The site on the addiction module toxin RelE from Sphingomonadaceae posed a mixed chemical problem: a nanobody had to cover exposed hydrophobic side chains while accommodating the arginines and acidic residues around them. Computation, not measurement, supplied the structures and decided whether each edit strengthened, weakened or maintained binding.

Target sequence: MIDIQWSAPARLDLEAIDDRFSAIDLALADRIIDRIEQAGNFLCDHPSAGPKILSGAARKWRVRGAPYLLLYRVLPDRVEILRIRHDREDWDA

Starting nanobody: QVQLVESGGGLVQAGGSLRLSCAASGSVSRIAVMGWYRQAPGKQREVVATSADFLGPSYADSVKGRFTISRDNDKNTVDLQMNNLKPEDTADYYCRAFEDGGGDPSPDYWGQGTQVTVSS

Predicted structure:
């Protein structure tokens, strides 16, 4: 069984997303957070599903039902979520 | 800049229906969430319903099953169909729009408001 780890920067990203959408609608925020967590859980079952990114050994994965990408890497015993970035942000800048 | 213009408010008897409409103009391509808020006399403003491009609609518990939010991206409108209206739905209703970007999420786009009065 492969575990999931949310890095400290990814946890901060998640908090910022939660804060942003909670200011709009708490129920919307909860649904977005659920979608992000579901994507992480999917990657535990399918760790190589996301394509590798050009600038390292990390991979990216689009969150279904939210405008976010997970930046993650695959380790022998876990998937580590490195960042949660908005899909319109410039990843290579 | 985004401008929001509401219409459709008025006086209606309890059990009746109204449809509010909000038309967005200006730099609308970055708007991903639109919603309806209301403020009754002596109460704080509250969210009624929101519609996000990437997710289905969300509703306040007090309006679920009675209100329906719908969005038309071709017309840049968001409508609120209000059925089975109750006196407690009496309020000023405001349209609000949020940009979907990586920047500061400070939403500055509000409509002028439209009054809904539900008589018993």
């Amino acid at each position: 069984m492969i575990d999931i780890q949310w890095s400290a920067p990814a946890r901060l990203d998640l908090e910022a997303i939660d804060d942003r959408f909670s200011a709009i609608d708490l129920a919307l925020a909860d649904r977005i957070i659920d979608r992000i967590e579901q994507a992480g859980n999917f990657l535990c079952d399918h760790p190589s599903a996301g394509p590798k990114i050009l600038s390292g050994a990390a991979r990216k994965w689009r969150v279904r039902g939210a405008p976010y990408l997970l930046l993650y890497r695959v380790l022998p015993d876990r998937v580590e979520i490195l960042r949660i970035r908005h899909d319109r942000e410039d990843w290579d800048a | 800049q985004v401008q929001l213009v509401e219409s459709g408010g008025g006086l209606v008897q309890a059990g009746g229906s109204l449809r509010l409409s909000c038309a967005a103009s200006g730099s609308v391509s970055r708007i991903a969430v639109m919603g309806w808020y209301r403020q009754a006399p002596g109460k704080q403003r509250e969210v009624v319903a929101t519609s996000a491009d990437f997710l289905g609609p969300s509703y306040a518990d007090s309006v679920k099953g009675r209100f329906t939010i719908s969005r038309d991206n071709d017309k840049n409108t968001v409508d609120l169909q209000m059925n089975n209206l109750k006196p407690e739905d009496t309020a000023d209703y405001y349209c609000r729009a949020f940009e979907d970007g990586g920047g500061d999420p400070s939403p500055d786009y509000w409509g002028q408001g439209t009054q809904v009065t539900v008589s018993s």

Residues were numbered sequentially along each chain, not by an antibody scheme. All edits were made in the nanobody, and each mutant was built on and compared with the working design, the best so far.

The first mutant carried methionine in place of Phe54, aspartate in place of Pro57, and asparagine in place of both Asp100 and Gly101. Phe54 had packed against target Phe21, Ile32 and the Gly65–Pro67 loop. The Pro57 backbone had hydrogen-bonded to target Arg31, and Asp100 to target His86, which Gly101 grazed. Predicted affinity was lower. No reliable pose emerged, and no single edit could be blamed.

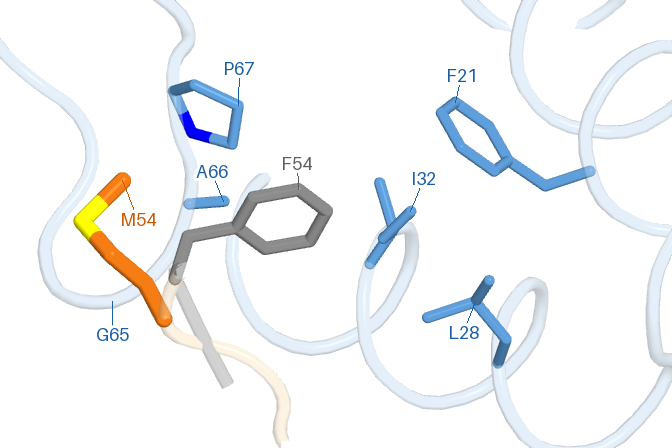
Methionine (orange) in place of Phe54 (gray), with target Phe21, Ile32 and Pro67 (blue). Dashes in these pictures mark polar contacts in a single prediction; a bond that most other predictions lack is treated as absent in the text.

Next came glutamate in place of Asp100, serine in place of Gly101 and alanine in place of Gly103, whose backbone had hydrogen-bonded to target Arg20. The calculation was indifferent, so the edits were not kept. Glu100 retained the bond to target His86 and reached Pro67, perhaps offsetting the lost Arg20 bond.

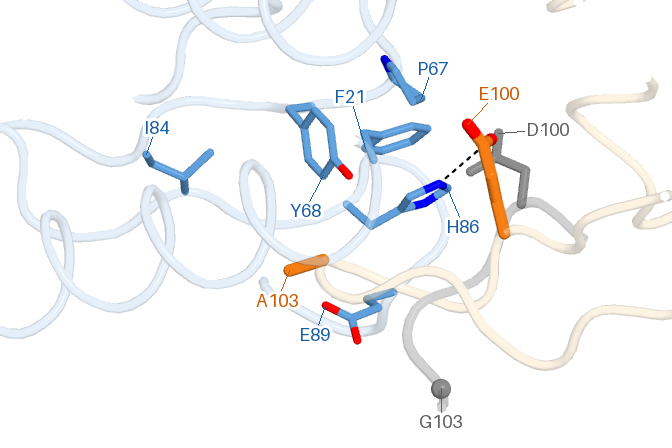
Glutamate in place of Asp100 and alanine in place of Gly103, with target His86 and Glu89.

Arginine was tried in place of Ser58, a CDR2 residue hydrogen-bonded to target Asp25. This was computed to be unfavorable. The pose became uncertain; a long cation may have fitted poorly beside target Arg31.

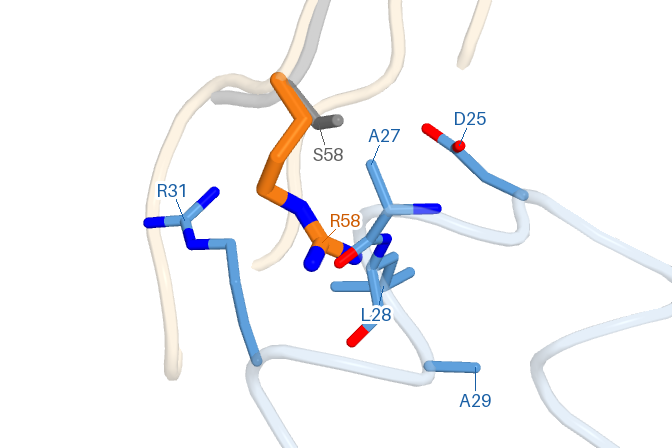
Arginine in place of Ser58, overlaid on the earlier pose near target Asp25 and Arg31.

Threonine in place of Ser58 added a methyl group to the same residue. The edit was predicted to stabilize the complex and entered the working design. Thr58 lay against target Ala27 and hydrogen-bonded to Arg31 instead of Asp25, suggesting a benefit from combining a hydroxyl with modest packing.

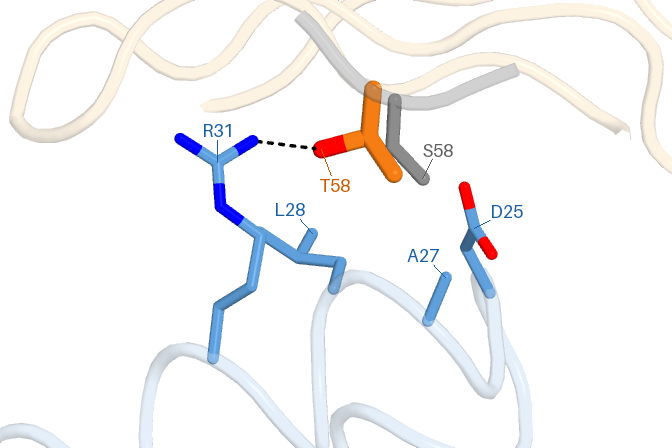
Threonine in place of Ser58, with target Asp25, Ala27 and Arg31.

Tryptophan in place of Phe54 was combined with tyrosine in place of Phe98, which had contacted target Ile24, and lysine in place of Gly102, whose backbone had bonded to target Arg20. Predicted affinity was essentially unchanged, and the working design stood. Trp54 kept phenylalanine's partners. Tyr98 added packing against target Arg20, possibly balancing the backbone bonds lost from binder positions 99 and 102.

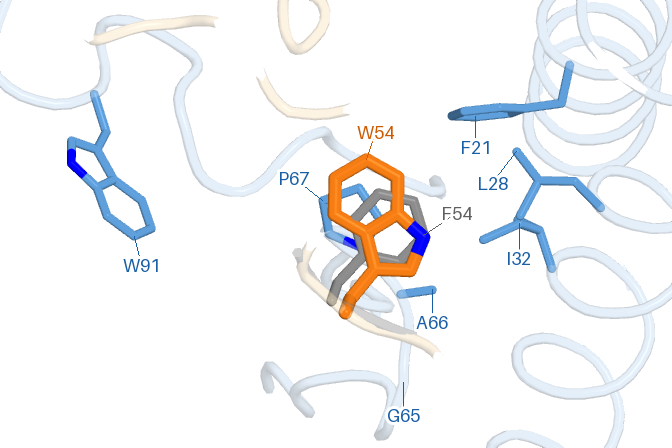
Tryptophan in place of Phe54, with target Phe21, Ile32 and Pro67.

Another mutant had isoleucine in place of both Asp100 and Gly101, beside target His86, and asparagine in place of Ser106, which had hydrogen-bonded to target Arg20. The calculation disfavored it. Without a dependable pose, loss of polar contacts remained only a plausible cause.

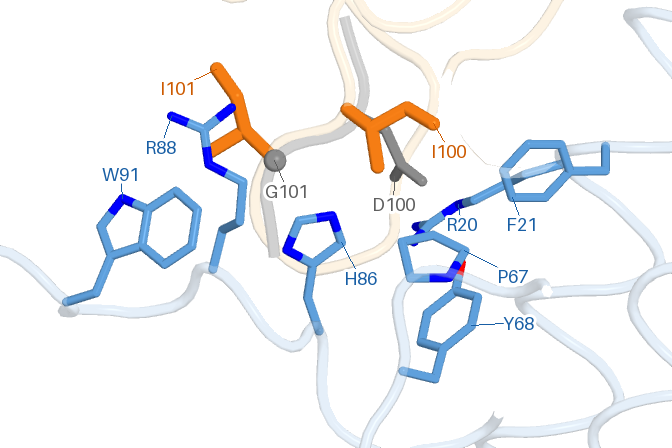
Isoleucine in place of Asp100 and Gly101, with target Arg20 and His86.

Leucine in place of Ala52, which had grazed target Leu28, accompanied glutamate in place of Asp100 and arginine in place of Ser106, the partners of target His86 and Arg20. Predicted affinity was far lower, with no trustworthy pose. Since Glu100 had been tolerated earlier, crowding by Leu52 or repulsion between Arg106 and target Arg20 seemed likelier causes.

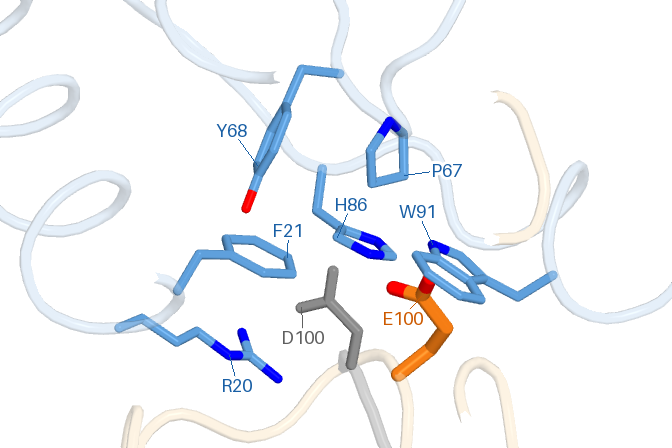
Glutamate in place of Asp100, overlaid on the earlier pose near target Arg20 and His86.

Alanine in place of Val33 shortened a CDR1 side chain that lightly touched target Phe21, Ile24 and Leu28. This was computed to be strongly unfavorable. No pose was well defined, but valine may have filled space over this hydrophobic patch that alanine could not.

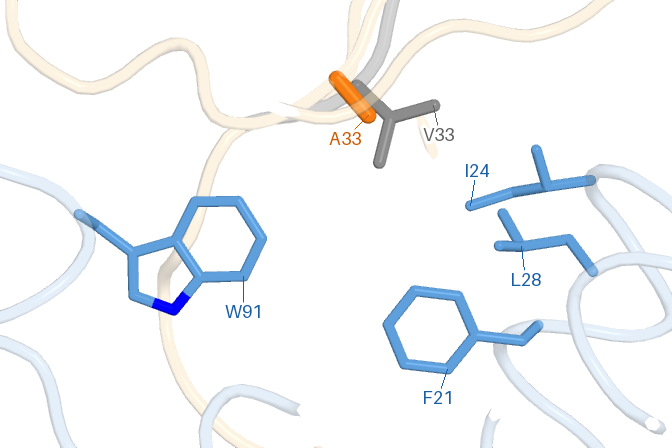
Alanine in place of Val33, overlaid on the earlier pose near target Phe21, Ile24 and Leu28.

The next mutant combined aspartate in place of Arg30, proline in place of Ala52, methionine in place of Leu55 and threonine in place of Ser106. Arg30 had lacked a steady partner, while Leu55 had contacted target Arg31 and Gly65. The calculation favored the set, which was carried forward. Met55 spanned target Leu28, Arg31, Ile32 and Arg35, Pro52 rested on Leu28, and Thr106 kept the Arg20 bond. Asp30 made no steady contact in this model. Broader helix packing probably outweighed Phe54's reduced loop contact, although no edit was isolated.

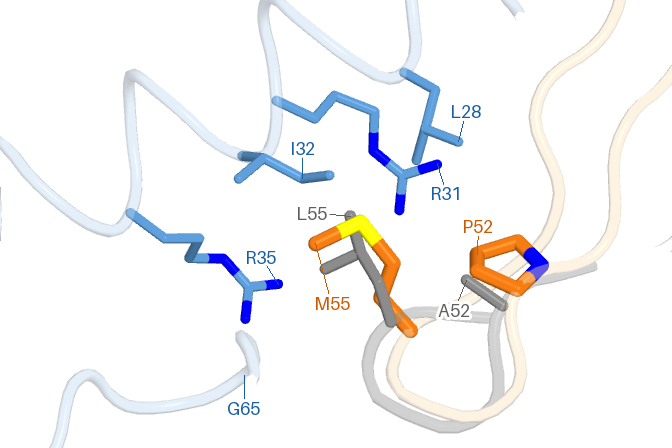
Methionine in place of Leu55 and proline in place of Ala52, with target Leu28, Arg31, Ile32 and Arg35.

Serine in place of Thr50, which had hydrogen-bonded to target Asp25, was paired with tyrosine in place of Pro107, which had no lasting contact. Predicted affinity was higher, and both were retained. Ser50 kept the bond, Tyr107 found no partner, and binder Phe54 regained target Ala66. These contacts did not clearly explain the gain.

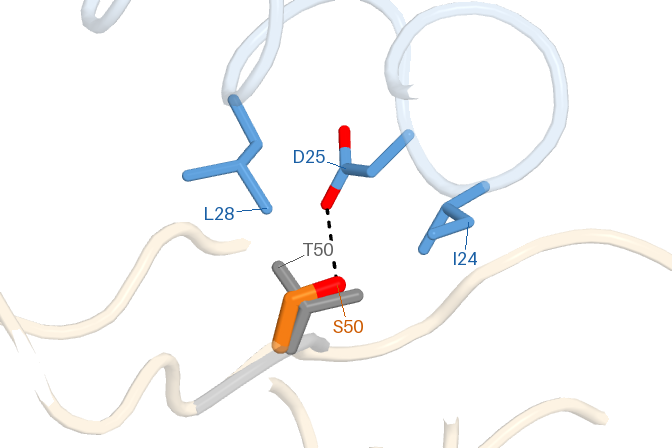
Serine in place of Thr50, with target Ile24, Asp25 and Leu28.

Tryptophan was tested in place of Gly101, which had brushed target His86 and Arg88. It was predicted to destabilize the complex. The large ring made only the same marginal contacts, so it may have restricted the loop for no return.

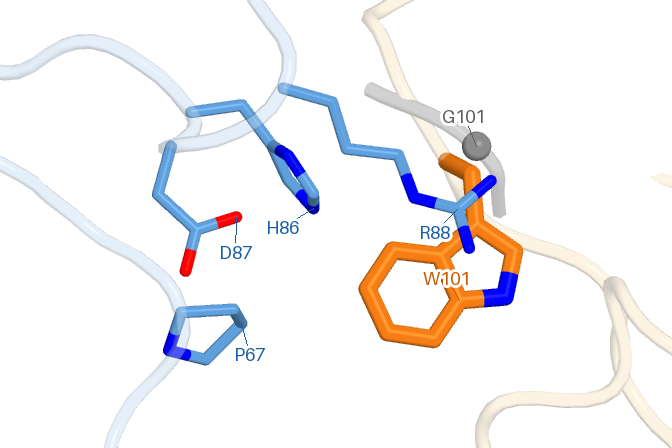
Tryptophan in place of Gly101, with target His86 and Arg88.

Tyrosine in place of Asp30, by now salt-bridged to target Arg88, came with histidine in place of Phe54 and arginine in place of Thr58, which had contacted target Phe21 and Arg31, respectively. The calculation strongly disfavored this mutant and gave no reliable pose. The lost charge, the more polar ring and the previously disfavored Arg58 could each have contributed.

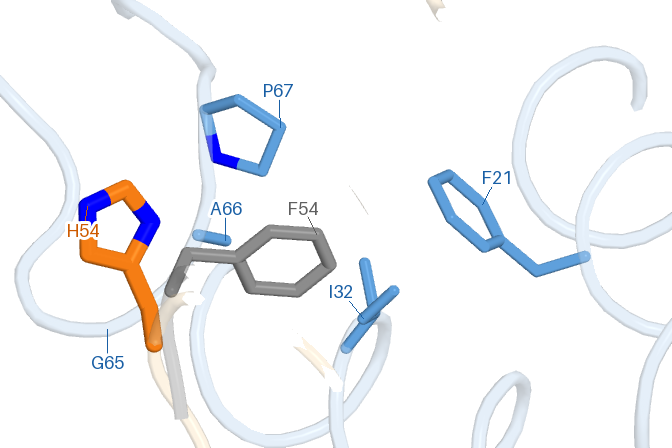
Histidine in place of Phe54, with target Phe21, Ile32 and Pro67.

Proline was introduced in place of Asp100, which at this stage formed a salt bridge with target Arg20. Predicted affinity fell sharply. Pro100 met target Phe21, while binder Asp30, Val33 and Tyr37 lost their respective contacts with target Arg88, Leu28 and Ile24. Removing the charge and constraining the backbone apparently shifted the whole interface.

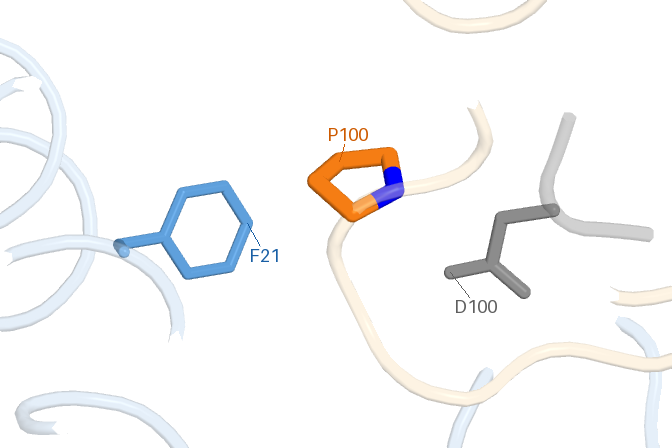
Proline in place of Asp100 near target Phe21, with the old binder overlaid on the new pose.

A further mutant had arginine in place of Ser29, valine in place of Gly103 and glycine in place of Asp104. Only Asp104 had held a steady contact, a salt bridge to target Arg20. The combination was computed to be favorable and became the working design. Val103 packed against target Glu89, whereas Arg29 and Gly104 had no steady partners. The lost bridge may have been dispensable because binder Asp100 also paired with Arg20.

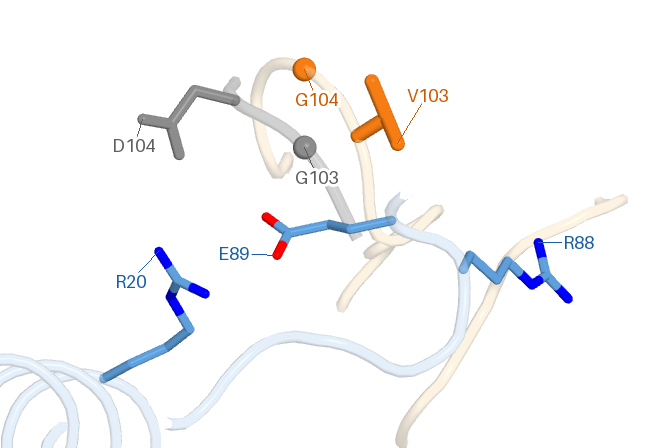
Valine in place of Gly103 and glycine in place of Asp104, with target Arg20 and Glu89.

Methionine in place of Arg96, leucine in place of Phe98 and proline in place of Gly102 followed. Arg96 had hydrogen-bonded to the target's Ala23 backbone, Phe98 had covered target Arg20, Phe21 and Ile24, and Gly102 had made only glancing contacts. The set was predicted to destabilize the complex greatly. Met96 lacked the hydrogen bond, Leu98 missed Arg20, and Pro102 took over target Glu89 from binder Val103; any of these might have mattered.

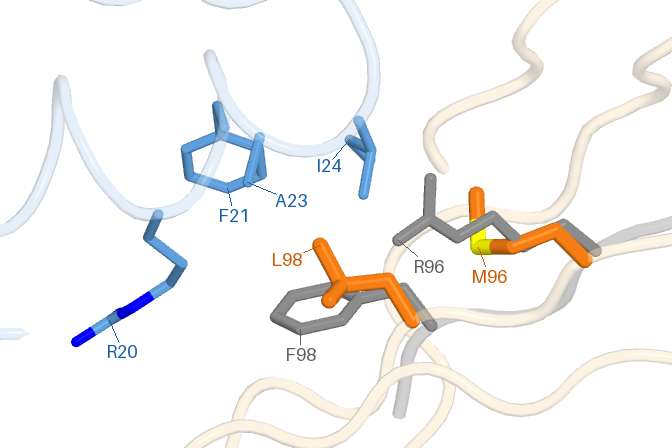
Leucine in place of Phe98 and methionine in place of Arg96, with target Arg20, Ala23 and Ile24.

Arginine in place of Asp30 and leucine in place of Met55 were joined by asparagine in place of Thr58 and serine in place of Gly102. Asp30 had paired with target Arg88, while Met55 and Thr58 had lain along the target helix bearing Arg31. Predicted affinity was much lower. Asn58 still bonded to Arg31, but the salt bridge vanished and Leu55 missed target Leu28, Ile32 and Arg35, losses that probably contributed.

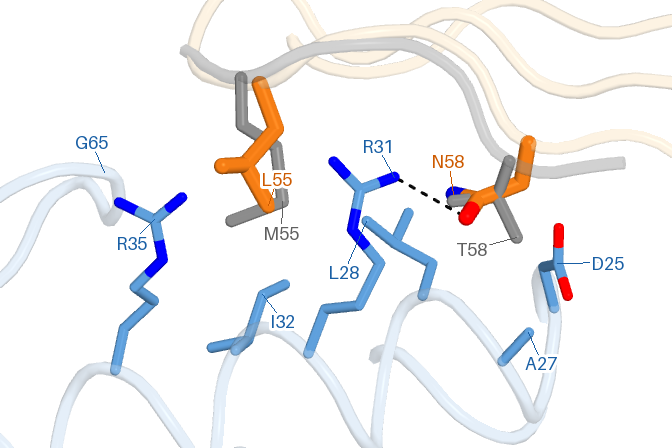
Leucine in place of Met55 and asparagine in place of Thr58, with target Leu28, Arg31 and Arg35.

The best design overall was the mutant that introduced Arg29, Val103 and Gly104, which inherited Asp30, Ser50, Pro52, Met55, Thr58, Thr106 and Tyr107. Its predicted affinity was far higher than the starting nanobody's, and its interface was modelled with confidence.

Final nanobody: QVQLVESGGGLVQAGGSLRLSCAASGSVRDIAVMGWYRQAPGKQREVVASSPDFMGPTYADSVKGRFTISRDNDKNTVDLQMNNLKPEDTADYYCRAFEDGGVGPTYDYWGQGTQVTVSS

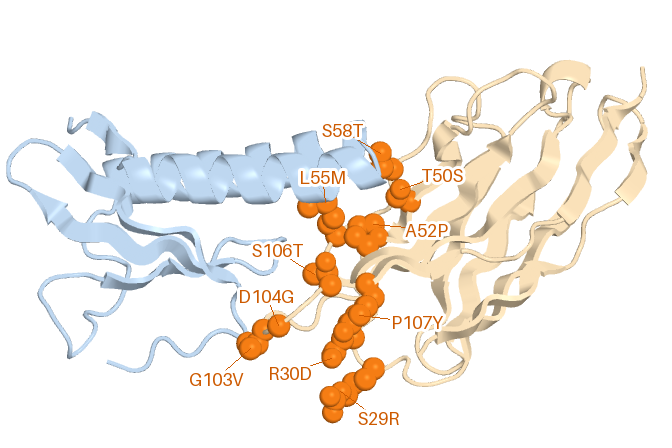
The final complex, with the target pale blue, the binder pale orange and side chains differing from the start as orange spheres.

Overall, the predictions favored hydrophobic cover for target Phe21, Ile24, Leu28 and Ile32, supplied by binder Val33, Pro52, Met55 and large aromatic rings at 54 and 98. Around this core, they favored small hydroxyl side chains at 50 and 58 for target Asp25 and Arg31, and acids at 30 and 100 for target Arg88 and Arg20. Binder Tyr37 and Arg96 bonded to the target backbone, and the binder backbone at 56 and 57 held target Arg31. Single edits argued against alanine at 33, arginine at 58, proline at 100 and tryptophan at 101. The case against methionine or histidine at 54, or leucine at 98, was less certain because it rested on combined edits.